The target is dynein light chain from Steinernema.

Target sequence: MARFFESTRNLAGAEIEVKKVHMDSETRRAVTETVAESLHELPRVDFYRELSRRIKSTMDRRFGSPWHCVVGERFACNTSNDGHGYIHLKVGPYLHVIVYKTSPGPPKRTSANDKSKH

Starting minibinder: LRELLREIREAVYFFLQVVAEGPGVMFTQINGYDVEIMLDKDNNLTVTVTDENGKSRTFRKYISKEERRRLRQ

Here is the predicted structure of the unmutated complex.
């Protein structure tokens, strides 16, 4: 049995490699910890969807919105960010995660009544 | 509503610039609506928008690798 696999089990058993980061250490740690917890907790069915949702939700709650999360297997080589917080992780041999924040502009909170007219 | 559609369109463009091949998923929330963007292995793009009441609307479109490359330029 692989000792590294067992020693990272609380981190969900997969290696997390930071490919690119533009965020402070506390925010970065929150992302990587959330990924590790999700790898342990989430079922494999709809894993990409649930992982993306879990990360976005956690970051919004802890650090204020709006955060965004992309999960996939093959990302393009050329990605850009706007400097408001960005991290690109490789998780295991083929999974990639990008988490980033956009500026909190003066967003209009849409009430349910506009949607009910739809 | 126009602002919502614009922000969704921008999120889709960013997603397609990042994800070279499926599978890939992006989850975000825009103006209180949950927005899920997915690309599968067969190049089908699916955007699901869910309102506060849990009512969802799904849009599907095939978008080839070649078309996605053009968007990244």
């Amino acid at each position: 049995m692989a000792r590294f696999f067992e020693s990272t089990r609380n981190l969900a058993g997969a290696e997390i490699e930071v490919k690119k980061v533009h965020m402070d250490s506390e925010t970065r740690r929150a992302v990587t910890e959330t990924v590790a917890e999700s790898l342990h907790e989430l079922p494999r069915v709809d894993f990409y969807r649930e992982l993306s949702r879990r990360i976005k939700s956690t970051m919004d709650r802890r650090f204020g919105s709006p955060w965004h999360c992309v999960v996939g297997e093959r990302f393009a080589c050329n990605t850009s960010n706007d400097g408001h917080g960005y991290i690109h992780l490789k998780v295991g041999p083929y999974l990639h995660v990008i988490v980033y924040k956009t500026s909190p502009g003066p967003p209009k909170r849409t009430s349910a009544n506009d949607k009910s007219k739809h | 509503l126009r602002e919502l559609l614009r922000e969704i369109r921008e999120a889709v463009y960013f997603f397609l610039q990042v994800v070279a091949e499926g599978p890939g998923v992006m989850f975000t929330q825009i103006n209180g609506y949950d927005v899920e963007i997915m690309l599968d292995k067969d190049n089908n793009l699916t955007v699901t928008v869910t309102d506060e009441n849990g009512k969802s609307r799904t849009f599907r479109k095939y978008i080839s690798k070649e078309e996605r490359r053009r968007l990244r330029q």

All structures here are computed models of target and binder, and the binding outcomes are predictions drawn from them, not measurements.

## Step 1: Y33W

Y33W leaves predicted affinity about where it starts. Y33, on the binder's second strand, rests against K115 near the target's C-terminus, whereas the tryptophan finds no lasting partner. Since that contact goes at no evident cost, it probably contributes little. The starting design remains the running best.

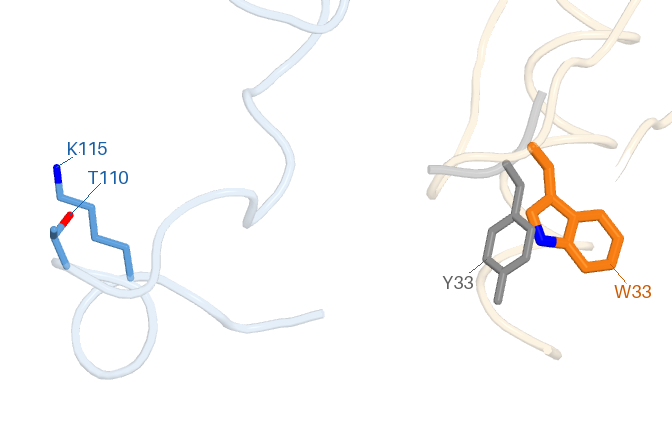
Y33W beside target T110 and K115, with the old side chain in gray, the new one in orange and target residues in blue. These views use one predicted model apiece and draw its polar contacts as dashes; a bond that most other predictions lack is treated as absent in the text.

## Step 2: F14I and V18L

With F14I and V18L, both in the binder's first helix, the design underperforms in silico. The ring of F14 lies against target Y100, which the smaller isoleucine hardly reaches. V18 nestles among target F75, T79 and I98; leucine keeps T79 and the backbone hydrogen bond to target A76 but loses the other partners.

Both substitutions preserve hydrophobicity, so the likely trouble is shape, with a looser fit to this largely nonpolar patch. The loss cannot be assigned to either alone, and both are dropped.

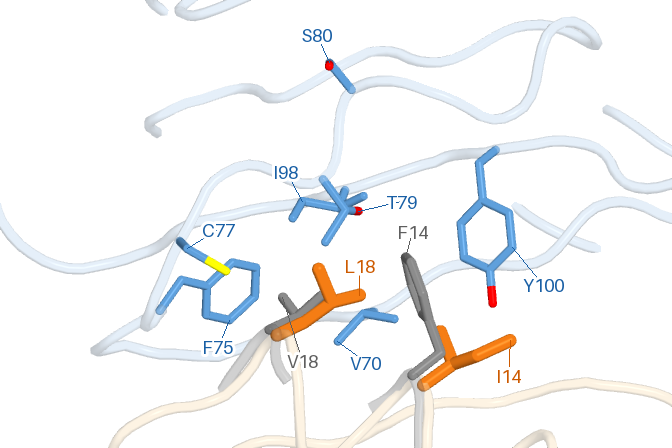
F14I and V18L with target V70, F75, T79, I98 and Y100.

## Step 3: P23K

P23K, in the loop leading into the binder's first strand, brings no clear predicted gain or loss. Proline sits against target Y48 and E73 and bonds to the E73 backbone. Lysine preserves this, reaches target F4 and adds hydrogen bonding to E73.

Elsewhere, binder A20 and M26 lose touch with target F75 and H68, respectively, and binder E21 loses its backbone bond to target R74. These changes may offset one another. Proline stays.

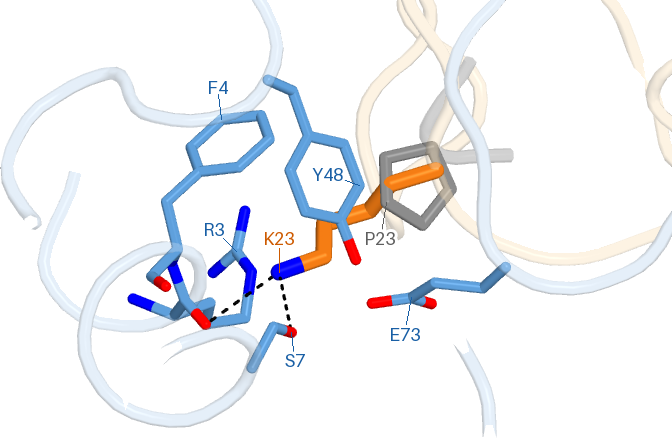
P23K with target R3, F4, S7, Y48 and E73.

## Step 4: V18I and P23E

Combining V18I with P23E gives a design that matches the running best in silico. The pose shifts, and I18 meets target V70, F75 and T79, giving up I98 while keeping the backbone bond to A76. Binder E23 still lies against target Y48 and bonds to the E73 backbone, but it puts a negative charge close to that glutamate. The binder's A20, M26 and E21 lose the same contacts as in step 3.

Proline, lysine and glutamate all support the backbone bond at position 23, which may explain why such different side chains are tolerated. Neither substitution is kept.

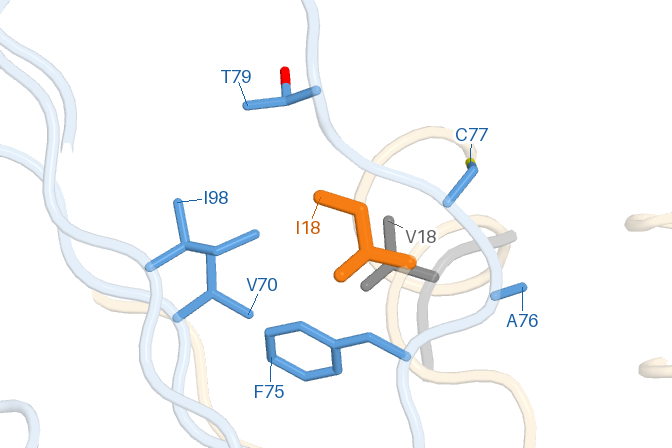
V18I with target V70, F75, A76, T79 and I98, the old binder overlaid on the new pose.

## Step 5: N31S

Predicted affinity holds steady with N31S. The asparagine, in the loop between the binder's first and second strands, only grazes target K108, and the shorter serine has no persistent contact. There seems to be little here to lose, and the running best keeps N31.

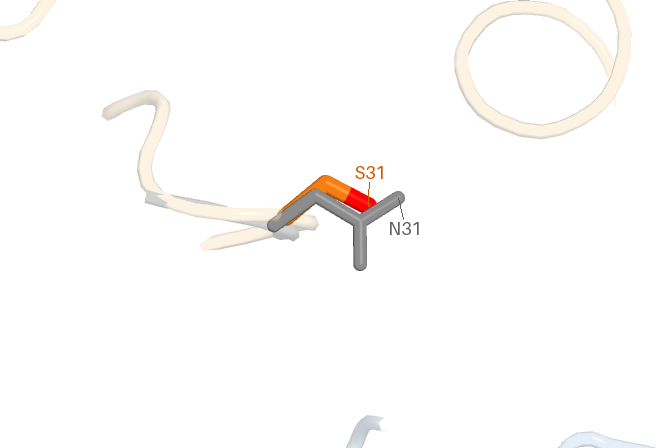
N31S with the old binder overlaid on the new pose and no target residue near enough to draw.

## Step 6: F15L

F15L makes no appreciable difference in silico. From the binder's first helix, F15 leans on target V70, while leucine only brushes it. The binder's A20, M26 and E21 again shed the contacts lost in step 3. A thinner interface might be expected to cost something, so the contacts do not readily explain the tie. F15 is retained.

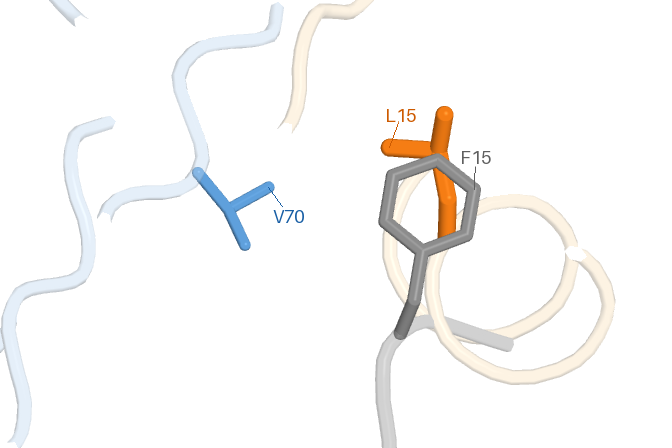
F15L next to target V70.

## Step 7: E21K and E52Q

Together, E21K and E52Q leave predicted affinity essentially unchanged. Binder E21, a loop residue, forms a salt bridge with target R74. Lysine gives that up but still lies along the arginine and keeps the bond between their backbones. Binder position 52, in another loop, has no stable contact as either glutamate or glutamine.

Tolerance of a charge reversal suggests that this salt bridge is dispensable, as ion pairs exposed to water often are. Neither substitution is carried forward.

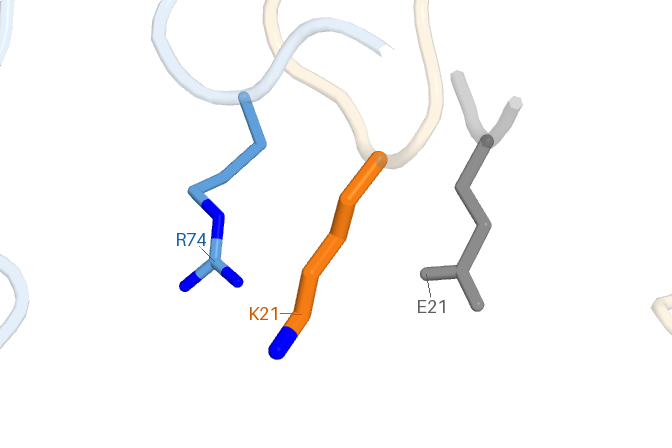
E21K alongside target R74.

## Step 8: Y33S

The Y33S variant performs on a par with the running best in silico. Serine loses the tyrosine's contact with target K115, just as tryptophan does. With both a larger and a much smaller side chain accepted, binder position 33 appears peripheral to recognition. The starting design is still the running best.

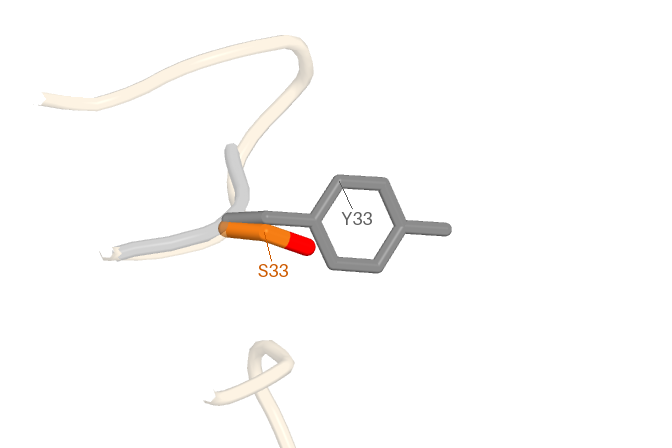
Y33S with the old binder superposed on the new pose and no target residue within drawing range.

## Step 9: F27M

Predicted affinity rises with F27M. This position lies on the binder's first strand, where its backbone pairs with target C69 and its side chain meets S52, R53 and K56 on a target helix. Methionine keeps the pairing and those side-chain contacts, and also reaches target R49. A backbone hydrogen bond to target S52 disappears, as do the contacts of binder A20 with target F75 and binder M26 with target H68.

A plausible reading is that a slimmer side chain settles among the long arginine and lysine chains more easily than a bulky ring does. The F27M design becomes the running best.

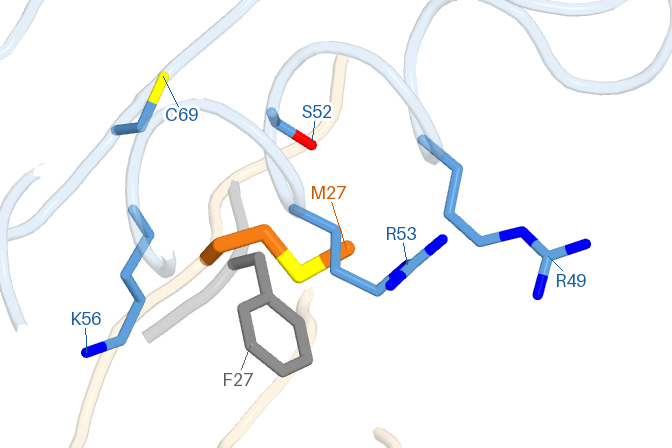
F27M with target R49, S52, R53, K56 and C69.

## Step 10: V18I

Added alone to the M27 design, V18I is neutral in silico. Valine here touches target F75 and bonds to the backbone of A76. Isoleucine does the same while extending to target V70 and T79, and binder E36 picks up a salt bridge to target R53. The site evidently has room for another methyl group, but the added contacts bring no predicted gain. Valine stays.

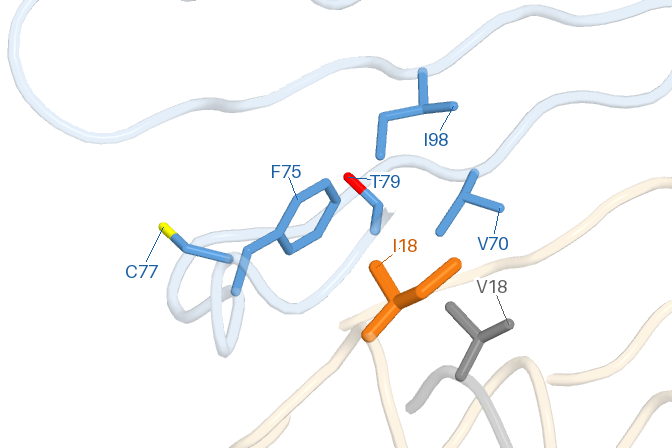
V18I among target V70, F75, C77, T79 and I98.

## Step 11: R72Q

R72Q has no clear effect on predicted affinity. The position is in the binder's second helix, near its C-terminus, and neither side chain engages the target consistently. The bridge from binder E36 to target R53 appears here too, which suggests that it comes and goes with small adjustments of the model. The substitution is set aside.

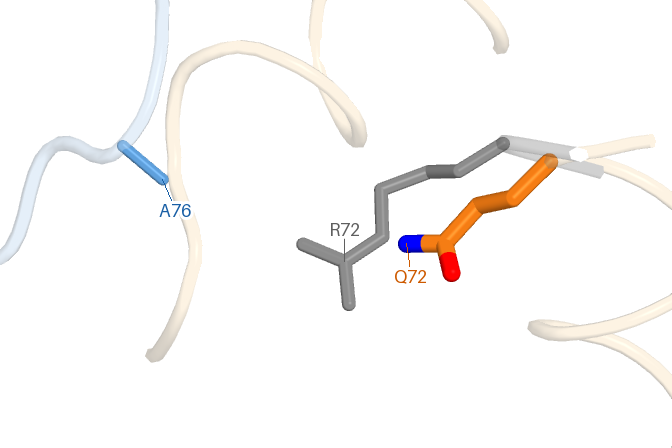
R72Q shown with target A76.

## Step 12: E36L

With E36L, the design stays level with the running best in silico. E36, on the binder's second strand, lies against target R49 without forming a salt bridge in the M27 design. Leucine maintains that contact, although binder M27 loses its own to R49. Arginine offers a nonpolar stem as well as a charged tip, which may be why leucine serves about as well. E36 is kept.

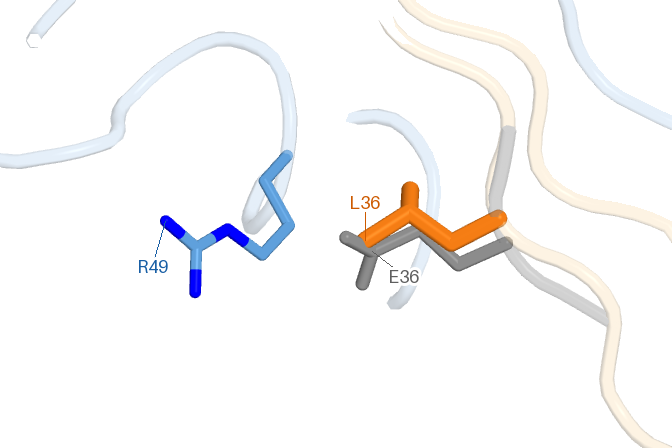
E36L beside target R49.

## Step 13: M27Q and Q29E

The design carrying M27Q and Q29E outperforms the running best in silico. Q27 gives up methionine's contact with target R49 but hydrogen-bonds to S52, while still lying against R53 and K56 and pairing with C69. Farther along the binder strand, Q29 only skims target K56, S65, P66 and H68. Its replacement, E29, forms a salt bridge with K56 and rests on P66, though it also comes near the like charge of target D60. Binder E36 gains the bridge to target R53.

Both substitutions make chemical sense against a polar, positively charged helix face, with an amide for the serine and a carboxylate for the lysine. Because they arrive together, neither can claim the predicted gain alone. Both enter the running best.

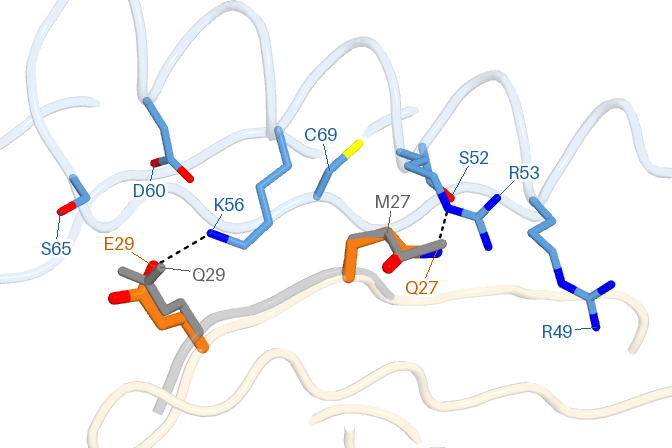
M27Q and Q29E with target R49, S52, R53, K56, D60, S65 and C69.

## Step 14: T28L and K41P

T28L paired with K41P produces a predicted loss. T28, on the binder's first strand, both touches target H68 and hydrogen-bonds to it. Leucine keeps the contact but has no hydroxyl for the bond, and neighboring E29 comes away from target P66. Binder loop position 41 makes only glancing contact with target R3, before and after.

The missing hydrogen bond is the most visible explanation, but proline restricts the backbone and could do harm of its own. Both substitutions are discarded.

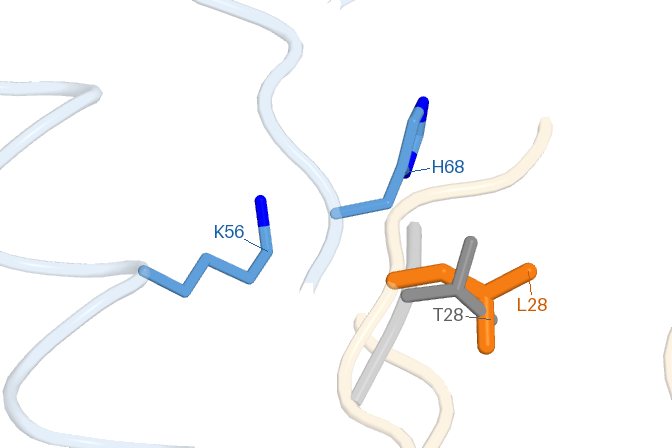
T28L with target K56 and H68.

## Step 15: E36K

Predicted affinity falls with E36K. In the running best, E36 forms salt bridges with target R49 and R53. Lysine still touches R49 but can bridge to neither, and binder Q27 loses its hydrogen bond to target S52.

Uncharged leucine is tolerated here in step 12, so placing a positive charge beside the arginines may matter more than removing the negative one. The comparison is imperfect, since the M27 design has no such bridges to lose. Glutamate stays.

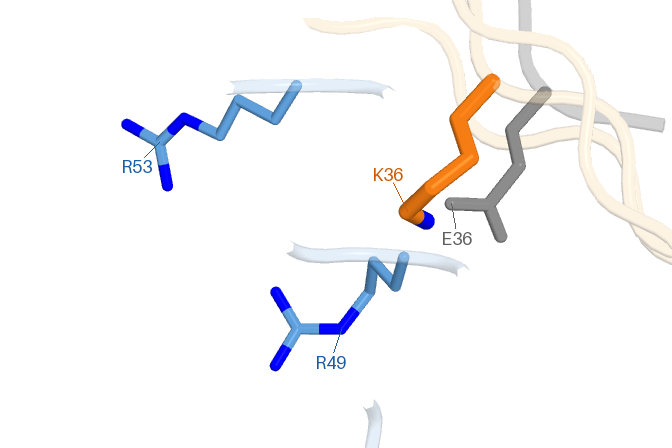
E36K facing target R49 and R53.

## Step 16: F14Y and Q27T

F14Y and Q27T together yield neither a predicted gain nor a loss. Tyrosine lies against target Y100 as phenylalanine does. Threonine reproduces glutamine's hydrogen bond to target S52, its contacts with R53 and K56 and its backbone pairing with C69, while binder E29 settles against K56. Each replacement seems to preserve the relevant chemistry, an aromatic ring at 14 and a hydrogen-bonding group at 27. Neither is adopted.

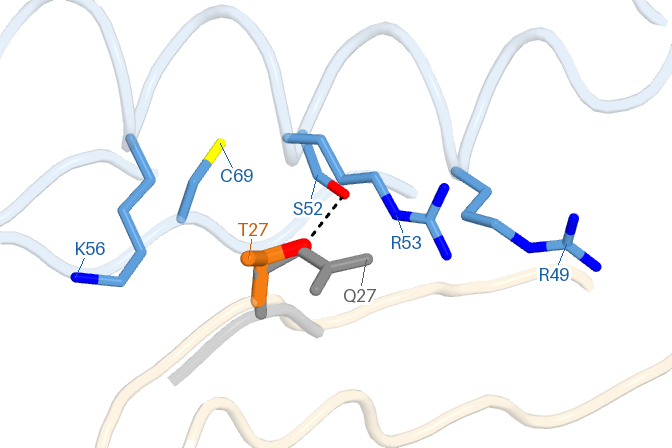
Q27T with target R49, S52, R53, K56 and C69.

## The resulting design

The best design overall comes from step 13. It differs from the start only by F27Q, reached by way of methionine, and Q29E, yet outperforms it in silico by a wide margin, and its interface is modeled with confidence.

Final sequence: LRELLREIREAVYFFLQVVAEGPGVMQTEINGYDVEIMLDKDNNLTVTVTDENGKSRTFRKYISKEERRRLRQ

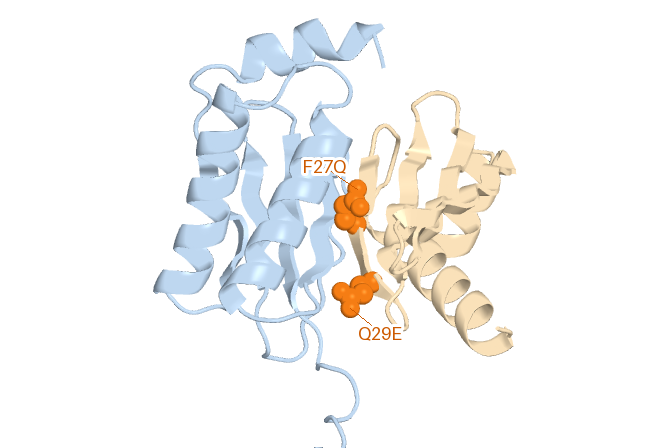
The whole final complex, with the target in pale blue, the binder in pale orange and the side chains changed by F27Q and Q29E as orange spheres.

## What this target wants

The predictions favor a binder that extends the target's sheet, with V25 and Q27 pairing their backbones with target V71 and C69. Binder positions 18, 20, 21 and 23 continue the backbone bonding along target A76, R74 and E73, and the side chains at 21 and 23 can vary considerably.

The predicted gains come opposite the target helix bearing R49, S52, R53 and K56. There, methionine is preferred to phenylalanine at binder position 27, and better still is a hydrogen-bonding glutamine, or apparently threonine, combined with glutamate at 29. Position 36 accepts glutamate or leucine, but lysine is best avoided.

Elsewhere, the models favor an aromatic ring at binder position 14 against target Y100, valine or isoleucine at 18 against target F75, and threonine at 28 bonding to target H68. These preferences are less certain, because the predicted losses behind them come from pairs: the combinations to avoid are F14I with V18L, and T28L with K41P.